# Replacements in a minibinder against an alphaproteobacterial phosphoesterase

The binder covered a surface made of a short helical stretch and several histidine-bearing loops, where a methionine lay among polar and positively charged side chains. This surface belonged to a phosphoesterase or phosphohydrolase from Alphaproteobacteria, and the 74-residue binder met it with its third and fourth helices and its C-terminal tail.

Target: MTRTFFTADTHFGHASVIRMCGRPFATVDEMNREMIARWNAAVGPRDEIWHLGDFAYKMPVADARGIWDALNGRKSLIRGNHDKASVAEWGWESVHDLHEIAVDGRRVVLCHYPLAEWPAYFRDAIHLYGHVHGNRHVAGAVDVGVDCWDFRPVTLAEILARRTPPPIPPRQLEDWERAYIEQAKLEAERRALDEILGQRVDQSGGR

Starting binder: SRLLRELRRIFNEDDVPILREVMREVFGGDDDDDDDDDEDEDEFEDNVERLAEALIDKFGPDSRLVREMIINFI

Predicted complex (target, then binder):
């Protein structure tokens, strides 16, 4: 039985990310070793894992490949801004910029960047992203970067337990929409008055 | 410089003088727009990181300026 995992923004080799993102490691070697260990503790050899980008940075390609070879799972890449072409050409199961999959009957939209809206947004699709290292929240979506998840890959079940369902996104209201909303409020107030005077109140919504 | 042009594009007008002062401390006194040398990509990325670390020193890692640097450049 195979499981599906998600991660992003490992930034293997990137010593400066430790301080910039407040990572709890003393050295880049410790960071790399700990993230490899936590990946392999979670992800089995037959499990599927989606890396949503920024795999390694400021690290020789051969050293980054050595890390990649040591990581468990059937790996797929969603390219980030730091993923060199040479990294994208490794033996990933697949490579994409924007992709949709189904996990546990749920539509999941994958992109390195946080999107404002995504395919099937209003039909309960979840968006997973990285890039921002926990510095931006998007309602209905989840940052799966290591900075948000104790430097380990996570399952959709773990992601859903944290996700805030999307609100209906507010958009800038046009003058006619503002007038419509105000009229609906006045009509609700009139119906409430009519109820006091003995008329039945209809339940209605409006935008 | 390329870094200053990107900062002006991203940050509010009120933030730019603060960022320029920090840049002056990190990179030296002639970091105004009169620098017409193009940075290569590696040099640009190093300068971004040096600026971000200096902003952490001055304002803390949770400051708005640091968060915006991470979002836009890292």
């Amino acid at each position: 039985m195979t499981r599906t995992f998600f991660t992003a923004d490992t930034h293997f080799g990137h010593a400066s990310v430790i301080r910039m993102c407040g990572r709890p490691f003393a050295t880049v070697d410790e960071m790399n070793r700990e993230m490899i260990a936590r990946w392999n503790a979670a992800v089995g050899p037959r499990d599927e894992i989606w890396h949503l980008g920024d795999f390694a940075y400021k690290m020789p390609v051969a050293d980054a490949r050595g890390i990649w070879d040591a990581l468990n799972g059937r790996k797929s890449l969603i390219r980030g801004n730091h993923d060199k072409a040479s990294v994208a050409e490794w033996g990933w199961e697949s490579v994409h910029d924007l992709h949709e999959i189904a996990v546990d009957g749920r539509r999941v939209v994958l992109c390195h960047y946080p999107l404002a809206e995504w395919p099937a947004y209003f039909r309960d699709a979840i968006h997973l992203y990285g890039h921002v290292h926990g510095n931006r929240h998007v309602a209905g979506a989840v940052d799966v970067g290591v900075d948000c998840w104790d430097f380990r890959p996570v399952t959709l079940a773990e992601i859903l337990a944290r996700r805030t369902p999307p609100p209906i996104p507010p958009r800038q209201l046009e003058d006619w929409e503002r007038a419509y909303i105000e009229q609906a409020k006045l009509e609700a107030e009139r119906r409430a008055l009519d109820e006091i005077l003995g008329q039945r109140v209809d339940q209605s919504g409006g935008r | 410089s390329r870094l200053l042009r990107e900062l002006r594009r991203i940050f509010n007008e009120d933030d730019v003088p603060i960022l320029r002062e920090v840049m002056r401390e990190v990179f030296g006194g002639d970091d105004d727009d009169d620098d017409d040398d193009d940075e290569d990509e590696d040099e640009f990325e190093d300068n971004v990181e040096r600026l971000a670390e200096a902003l952490i020193d001055k304002f803390g890692p949770d400051s708005r300026l640091v968060r915006e640097m991470i979002i836009n450049f890292i």

All structures and effects on binding were computed, so they are plausible estimates rather than measurements. Each variant was built from and compared with the current lead, initially the starting binder.

## Glu45 to Arg, Glu53 to Gln, Ile70 to Met

Arginine in place of Glu45, glutamine in place of Glu53 and methionine in place of Ile70 made a poorer predicted binder. Glu45 had hydrogen-bonded to target Tyr57, and Ile70 had rested against target His133. The variant could not be placed reliably, and no single replacement could be blamed.

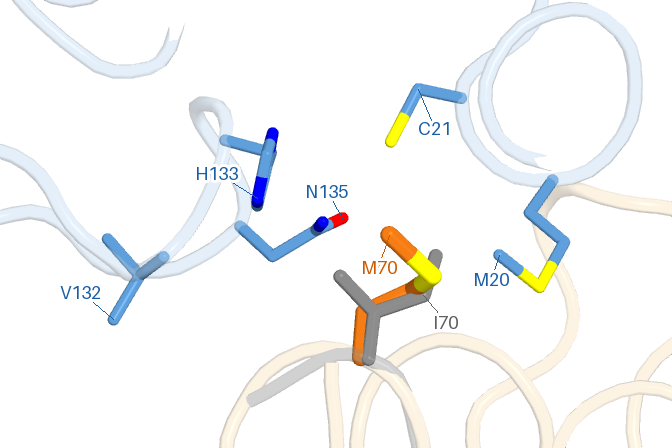
Methionine (orange) in place of Ile70 (gray), overlaid on the earlier pose, with target residues including Met20 and His133 in blue. These views use one predicted model apiece and draw its polar contacts as dashes; a bond that most other predictions lack is treated as absent in the text.

## Glu45 to Phe, Glu49 to Ile, Asp57 to Pro

Computed binding fell sharply with phenylalanine in place of Glu45, isoleucine in place of Glu49 and proline in place of Asp57. These third-helix carboxylates had engaged target Tyr57, Lys58 and Arg19, respectively. No dependable pose emerged; lost polar bonds and a proline-strained helix were both possible causes.

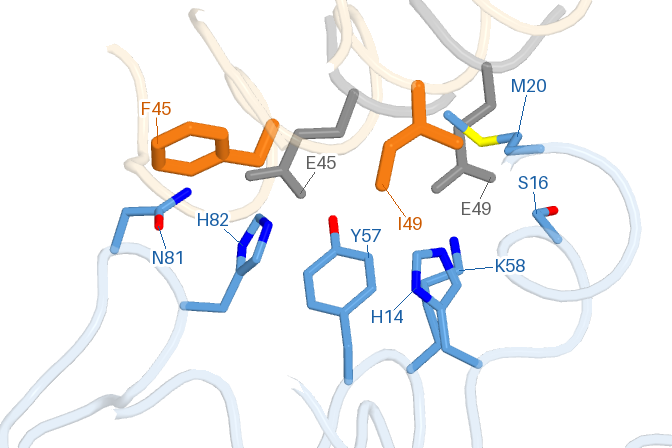
Replacements Ile49 and Phe45 with target His14, Tyr57 and Lys58.

## Glu45 to Leu, Glu49 to Met, Ile74 to Leu

Leucine in place of Glu45, methionine in place of Glu49 and leucine in place of Ile74 left computed binding about level. Polar bonds to target His14, Ser16, Tyr57 and Lys58 disappeared, perhaps offset by new packing against target His11, His82 and His133.

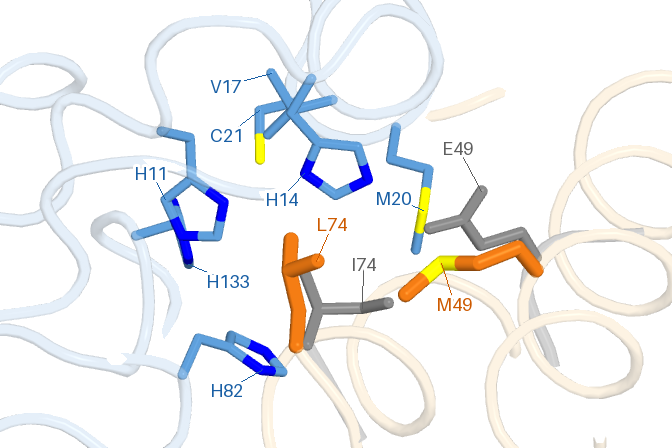
Replacements Leu74 and Met49 with target His11, His14, Met20 and His133.

## Glu45 to Asn

With asparagine in place of Glu45, the modelled interface held steady. The shorter amide kept the hydrogen bond to target Tyr57, suggesting that this contact needed no charge.

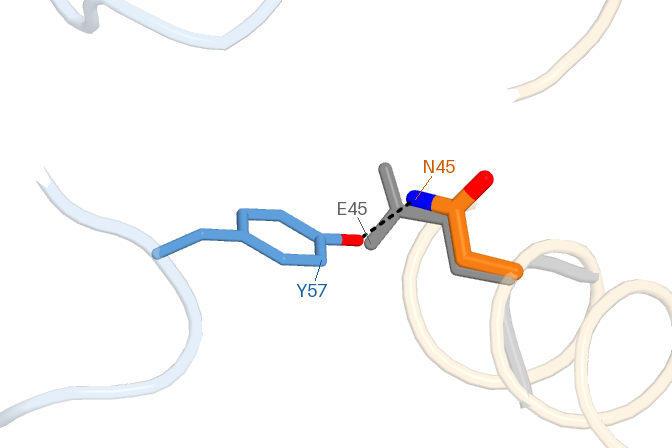
Replacement Asn45 beside target Tyr57, with the old binder overlaid on the new pose.

## Ile70 to Thr

Threonine in place of Ile70 was expected to bind about equally well. Also branched at its beta carbon, it preserved this fourth-helix contact with target His133, while binder Ile74 gained one with target His14.

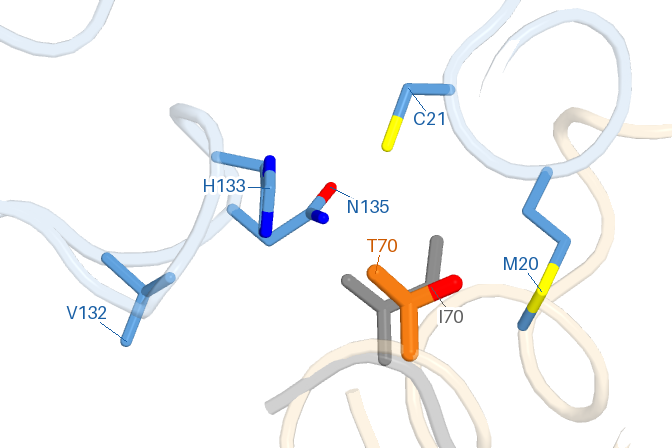
Replacement Thr70 with target Met20, Cys21 and His133.

## Arg67 to Ser

Serine in place of Arg67 made little difference to predicted binding. On the fourth helix, a long side chain lying against target Asn135 gave way to a small one hydrogen-bonding to it, apparently an even trade.

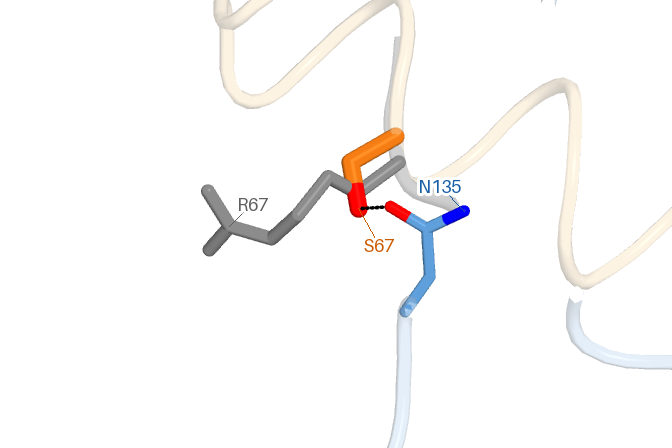
Replacement Ser67 beside target Asn135.

## Ile70 to Pro

Proline in place of Ile70 was predicted to destabilize the complex. Packing against target His133 vanished, as did binder Arg67's contact with target Asn135 and binder Ile71's backbone hydrogen bond to target His131. Lacking an amide hydrogen, proline may have distorted the fourth helix.

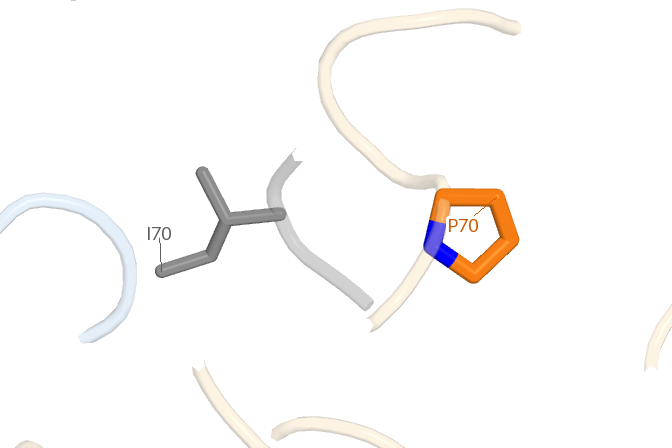
Replacement Pro70, with the old binder overlaid on the new pose and no target residue nearby.

## Glu53 to Asp

Aspartate in place of Glu53 gave a comparable predicted binder. The third-helix glutamate had only grazed target Ser16 and Arg19; aspartate formed a salt bridge with that arginine, without evident benefit.

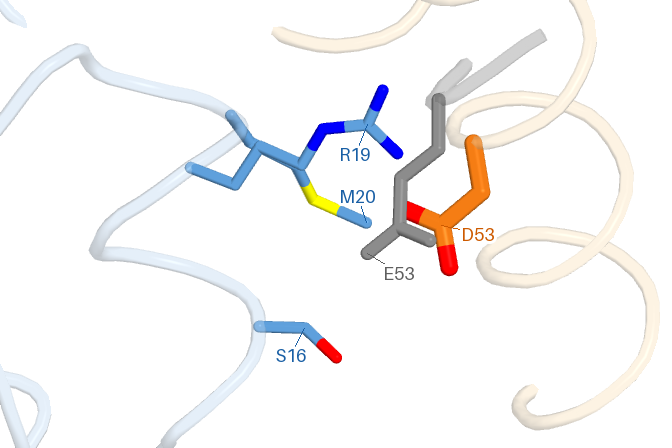
Replacement Asp53 with target Ser16, Arg19 and Met20.

## Ile70 to Gln

With glutamine in place of Ile70, the modelled interface deteriorated. Glutamine hydrogen-bonded to target Asn135 and the backbone of target Met20 but gave up packing against target His133. Since threonine had been tolerated, a compact, branched shape seemed to matter more than added hydrogen bonds.

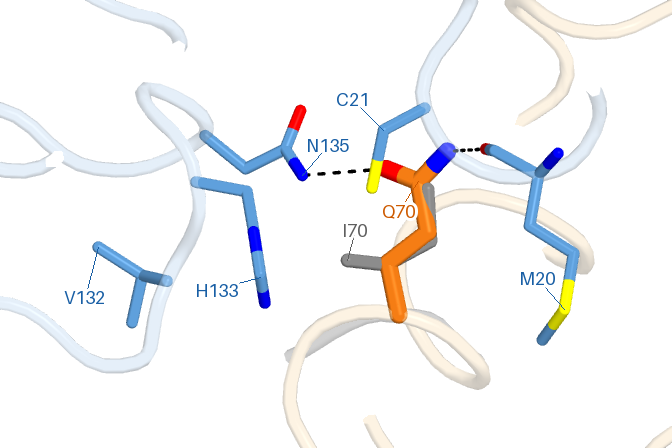
Replacement Gln70 with target Met20, His133 and Asn135.

## Asp46 to Glu

Glutamate in place of Asp46 left computed binding essentially unchanged. Either carboxylate reached from the third helix to form a salt bridge with target Lys58.

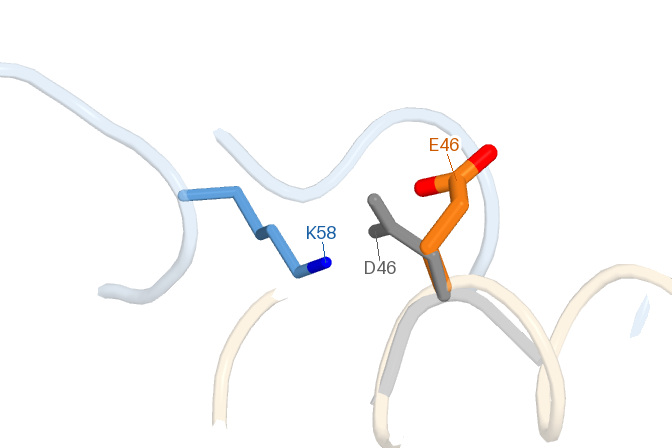
Replacement Glu46 beside target Lys58.

## Glu45 to Gln, Glu49 to Asp, Glu53 to Asp

Glutamine in place of Glu45, with aspartate in place of both Glu49 and Glu53, neither raised nor lowered predicted binding appreciably. Gln45 touched target Tyr57 without hydrogen-bonding, Asp49 traded a hydrogen bond to target Ser16 for packing, and Asp53 made only marginal contact.

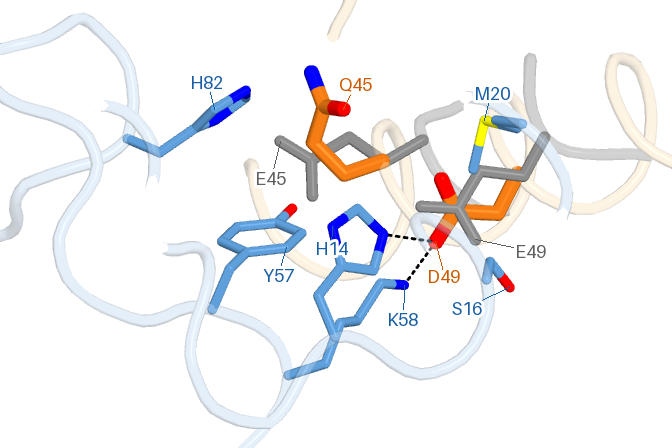
Replacements Asp49 and Gln45 with target His14, Ser16 and Tyr57.

## Glu49 to Asp

Aspartate in place of Glu49, alone, raised computed binding and became the current lead. It kept the hydrogen bond to target His14 and lay against target Ser16, although polar bonds to target Ser16, Tyr57 and Lys58 dropped out of this model. The shorter side chain may have let the tail settle: binder Phe73 gained a backbone hydrogen bond to target His82, and binder Ile74 reached target His14 and His133. The previous variant's other replacements had apparently masked the benefit.

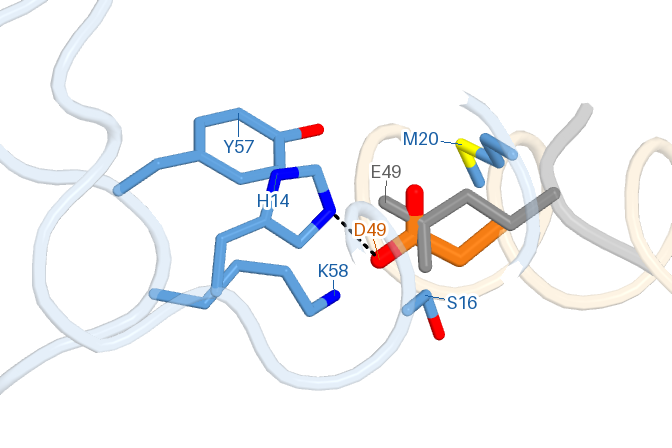
Replacement Asp49 with target His14, Ser16, Met20 and Lys58.

## Asp34 to Glu, Ile56 to Val, Pro61 to His

With glutamate in place of Asp34, valine in place of Ile56 and histidine in place of Pro61, the modelled interface improved, and all three were carried forward. His61 reached from a loop to target Gly22, Val56 kept touching target Arg19 but left target Met20, and loop residue Glu34 made no lasting contact. This variant alone could not apportion the credit.

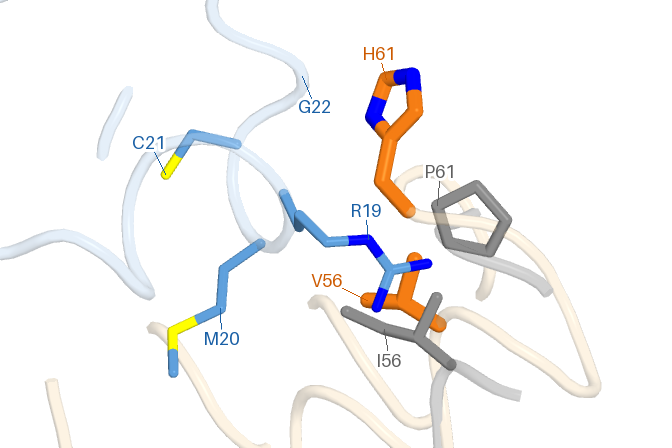
Replacements Val56 and His61 with target Arg19, Met20 and Gly22.

## Ile71 to Ala

Alanine in place of Ile71 was expected to give a weaker binder. The backbone hydrogen bond to target His131 survived, but a methyl group could not reach target Val132 and Asn135, suggesting that this fourth-helix position needed bulk.

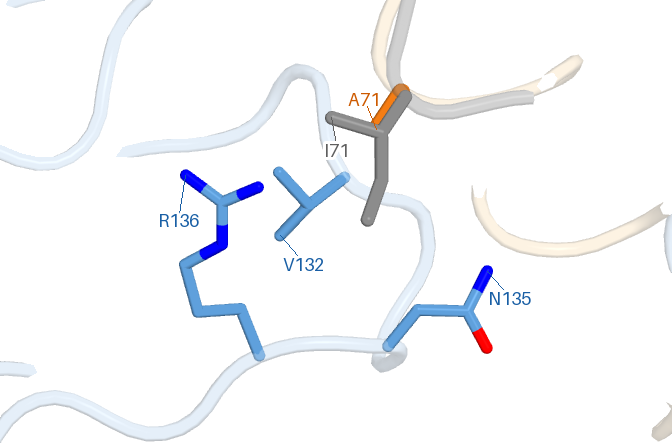
Replacement Ala71 with target Val132, Asn135 and Arg136.

## Phe59 to Tyr

Tyrosine in place of Phe59 had no clear effect on computed binding. Neither ring made a stable contact with the target from this third-helix position.

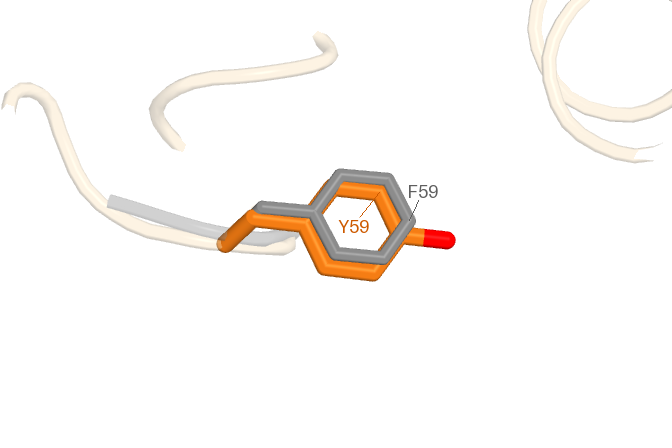
Replacement Tyr59, with no target residue close enough to draw.

## His61 to Pro

Restoring proline in place of His61 lowered computed binding. The contact with target Gly22 was lost, and proline merely brushed target Arg19 and Met20. This isolated reversal supported a role for histidine in the earlier gain.

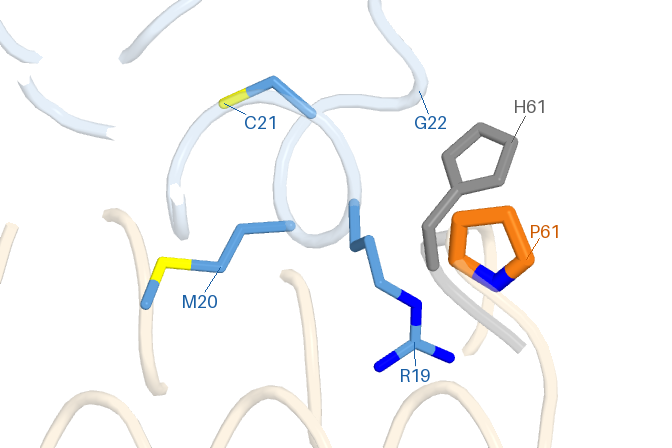
Replacement Pro61 with target Arg19, Met20 and Gly22.

## Asp49 to Gly

Glycine in place of Asp49 produced a poorer predicted binder. In the current lead, aspartate hydrogen-bonded to target His14, touched target Ser16 and Met20, and paired with target Lys58. Glycine lost all of these, which probably explained the decline.

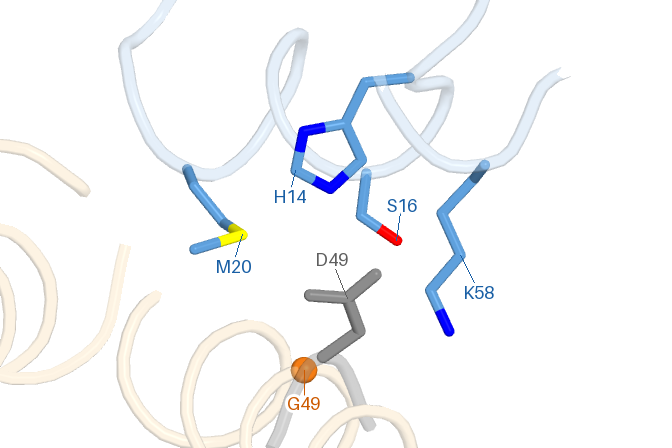
Replacement Gly49 with target His14, Ser16, Met20 and Lys58.

## Ala52 to Gly

Glycine in place of Ala52 was predicted to stabilize the complex and was kept. Alanine had pressed against target Met20, which glycine scarcely touched. That methionine lost contact with binder Asp49 but gained binder Val56 and Val66, while binder Ile70 reached target Cys21. Glycine usually costs helix stability, but removing a methyl from the third helix may have allowed a closer fit.

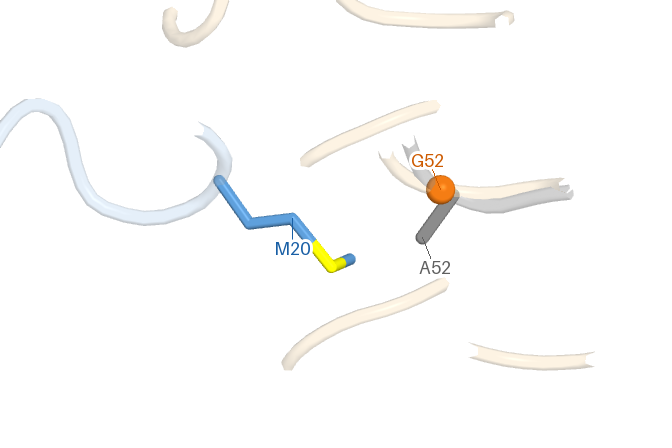
Replacement Gly52 beside target Met20.

## The final design and what the predictions favored

The best design carried Glu34, Asp49, Gly52, Val56 and His61. It was a far better predicted binder than the start, with a confidently modelled interface.

Final binder: SRLLRELRRIFNEDDVPILREVMREVFGGDDDDEDDDDEDEDEFEDNVDRLGEALVDKFGHDSRLVREMIINFI

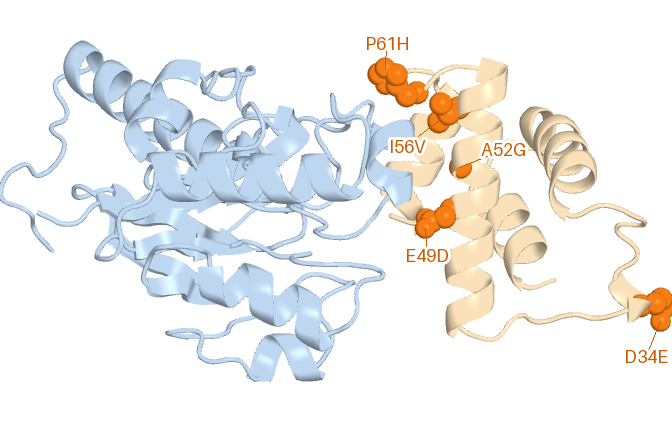
The final complex, with the target pale blue, the binder pale orange and side chains differing from the start as orange spheres.

The predictions favored an acidic face on the binder's third helix: Asp46 and Asp49 paired with target Lys58, and Glu53 and Asp57 with target Arg19. Position 49 did best with aspartate, which also hydrogen-bonded to target His14. Either acid served at 46 and 53, and a neutral amide sufficed at 45, opposite target Tyr57.

They also favored a nonpolar surround for target Met20, formed by binder Val56, Val66, Ile70 and Ile74, with glycine apparently leaving room at 52. Elsewhere they preferred histidine at 61 against target Gly22, a beta-branched side chain at 70 against target His133, and nonpolar bulk at 71 against target Val132. Backbone hydrogen bonds tied binder Ile71 and Ile74 to target His131 and His82, respectively.

The predictions argued against proline at 61 or 70, glutamine at 70, trimming 49 to glycine or 71 to alanine, and stripping several third-helix acids while introducing a proline.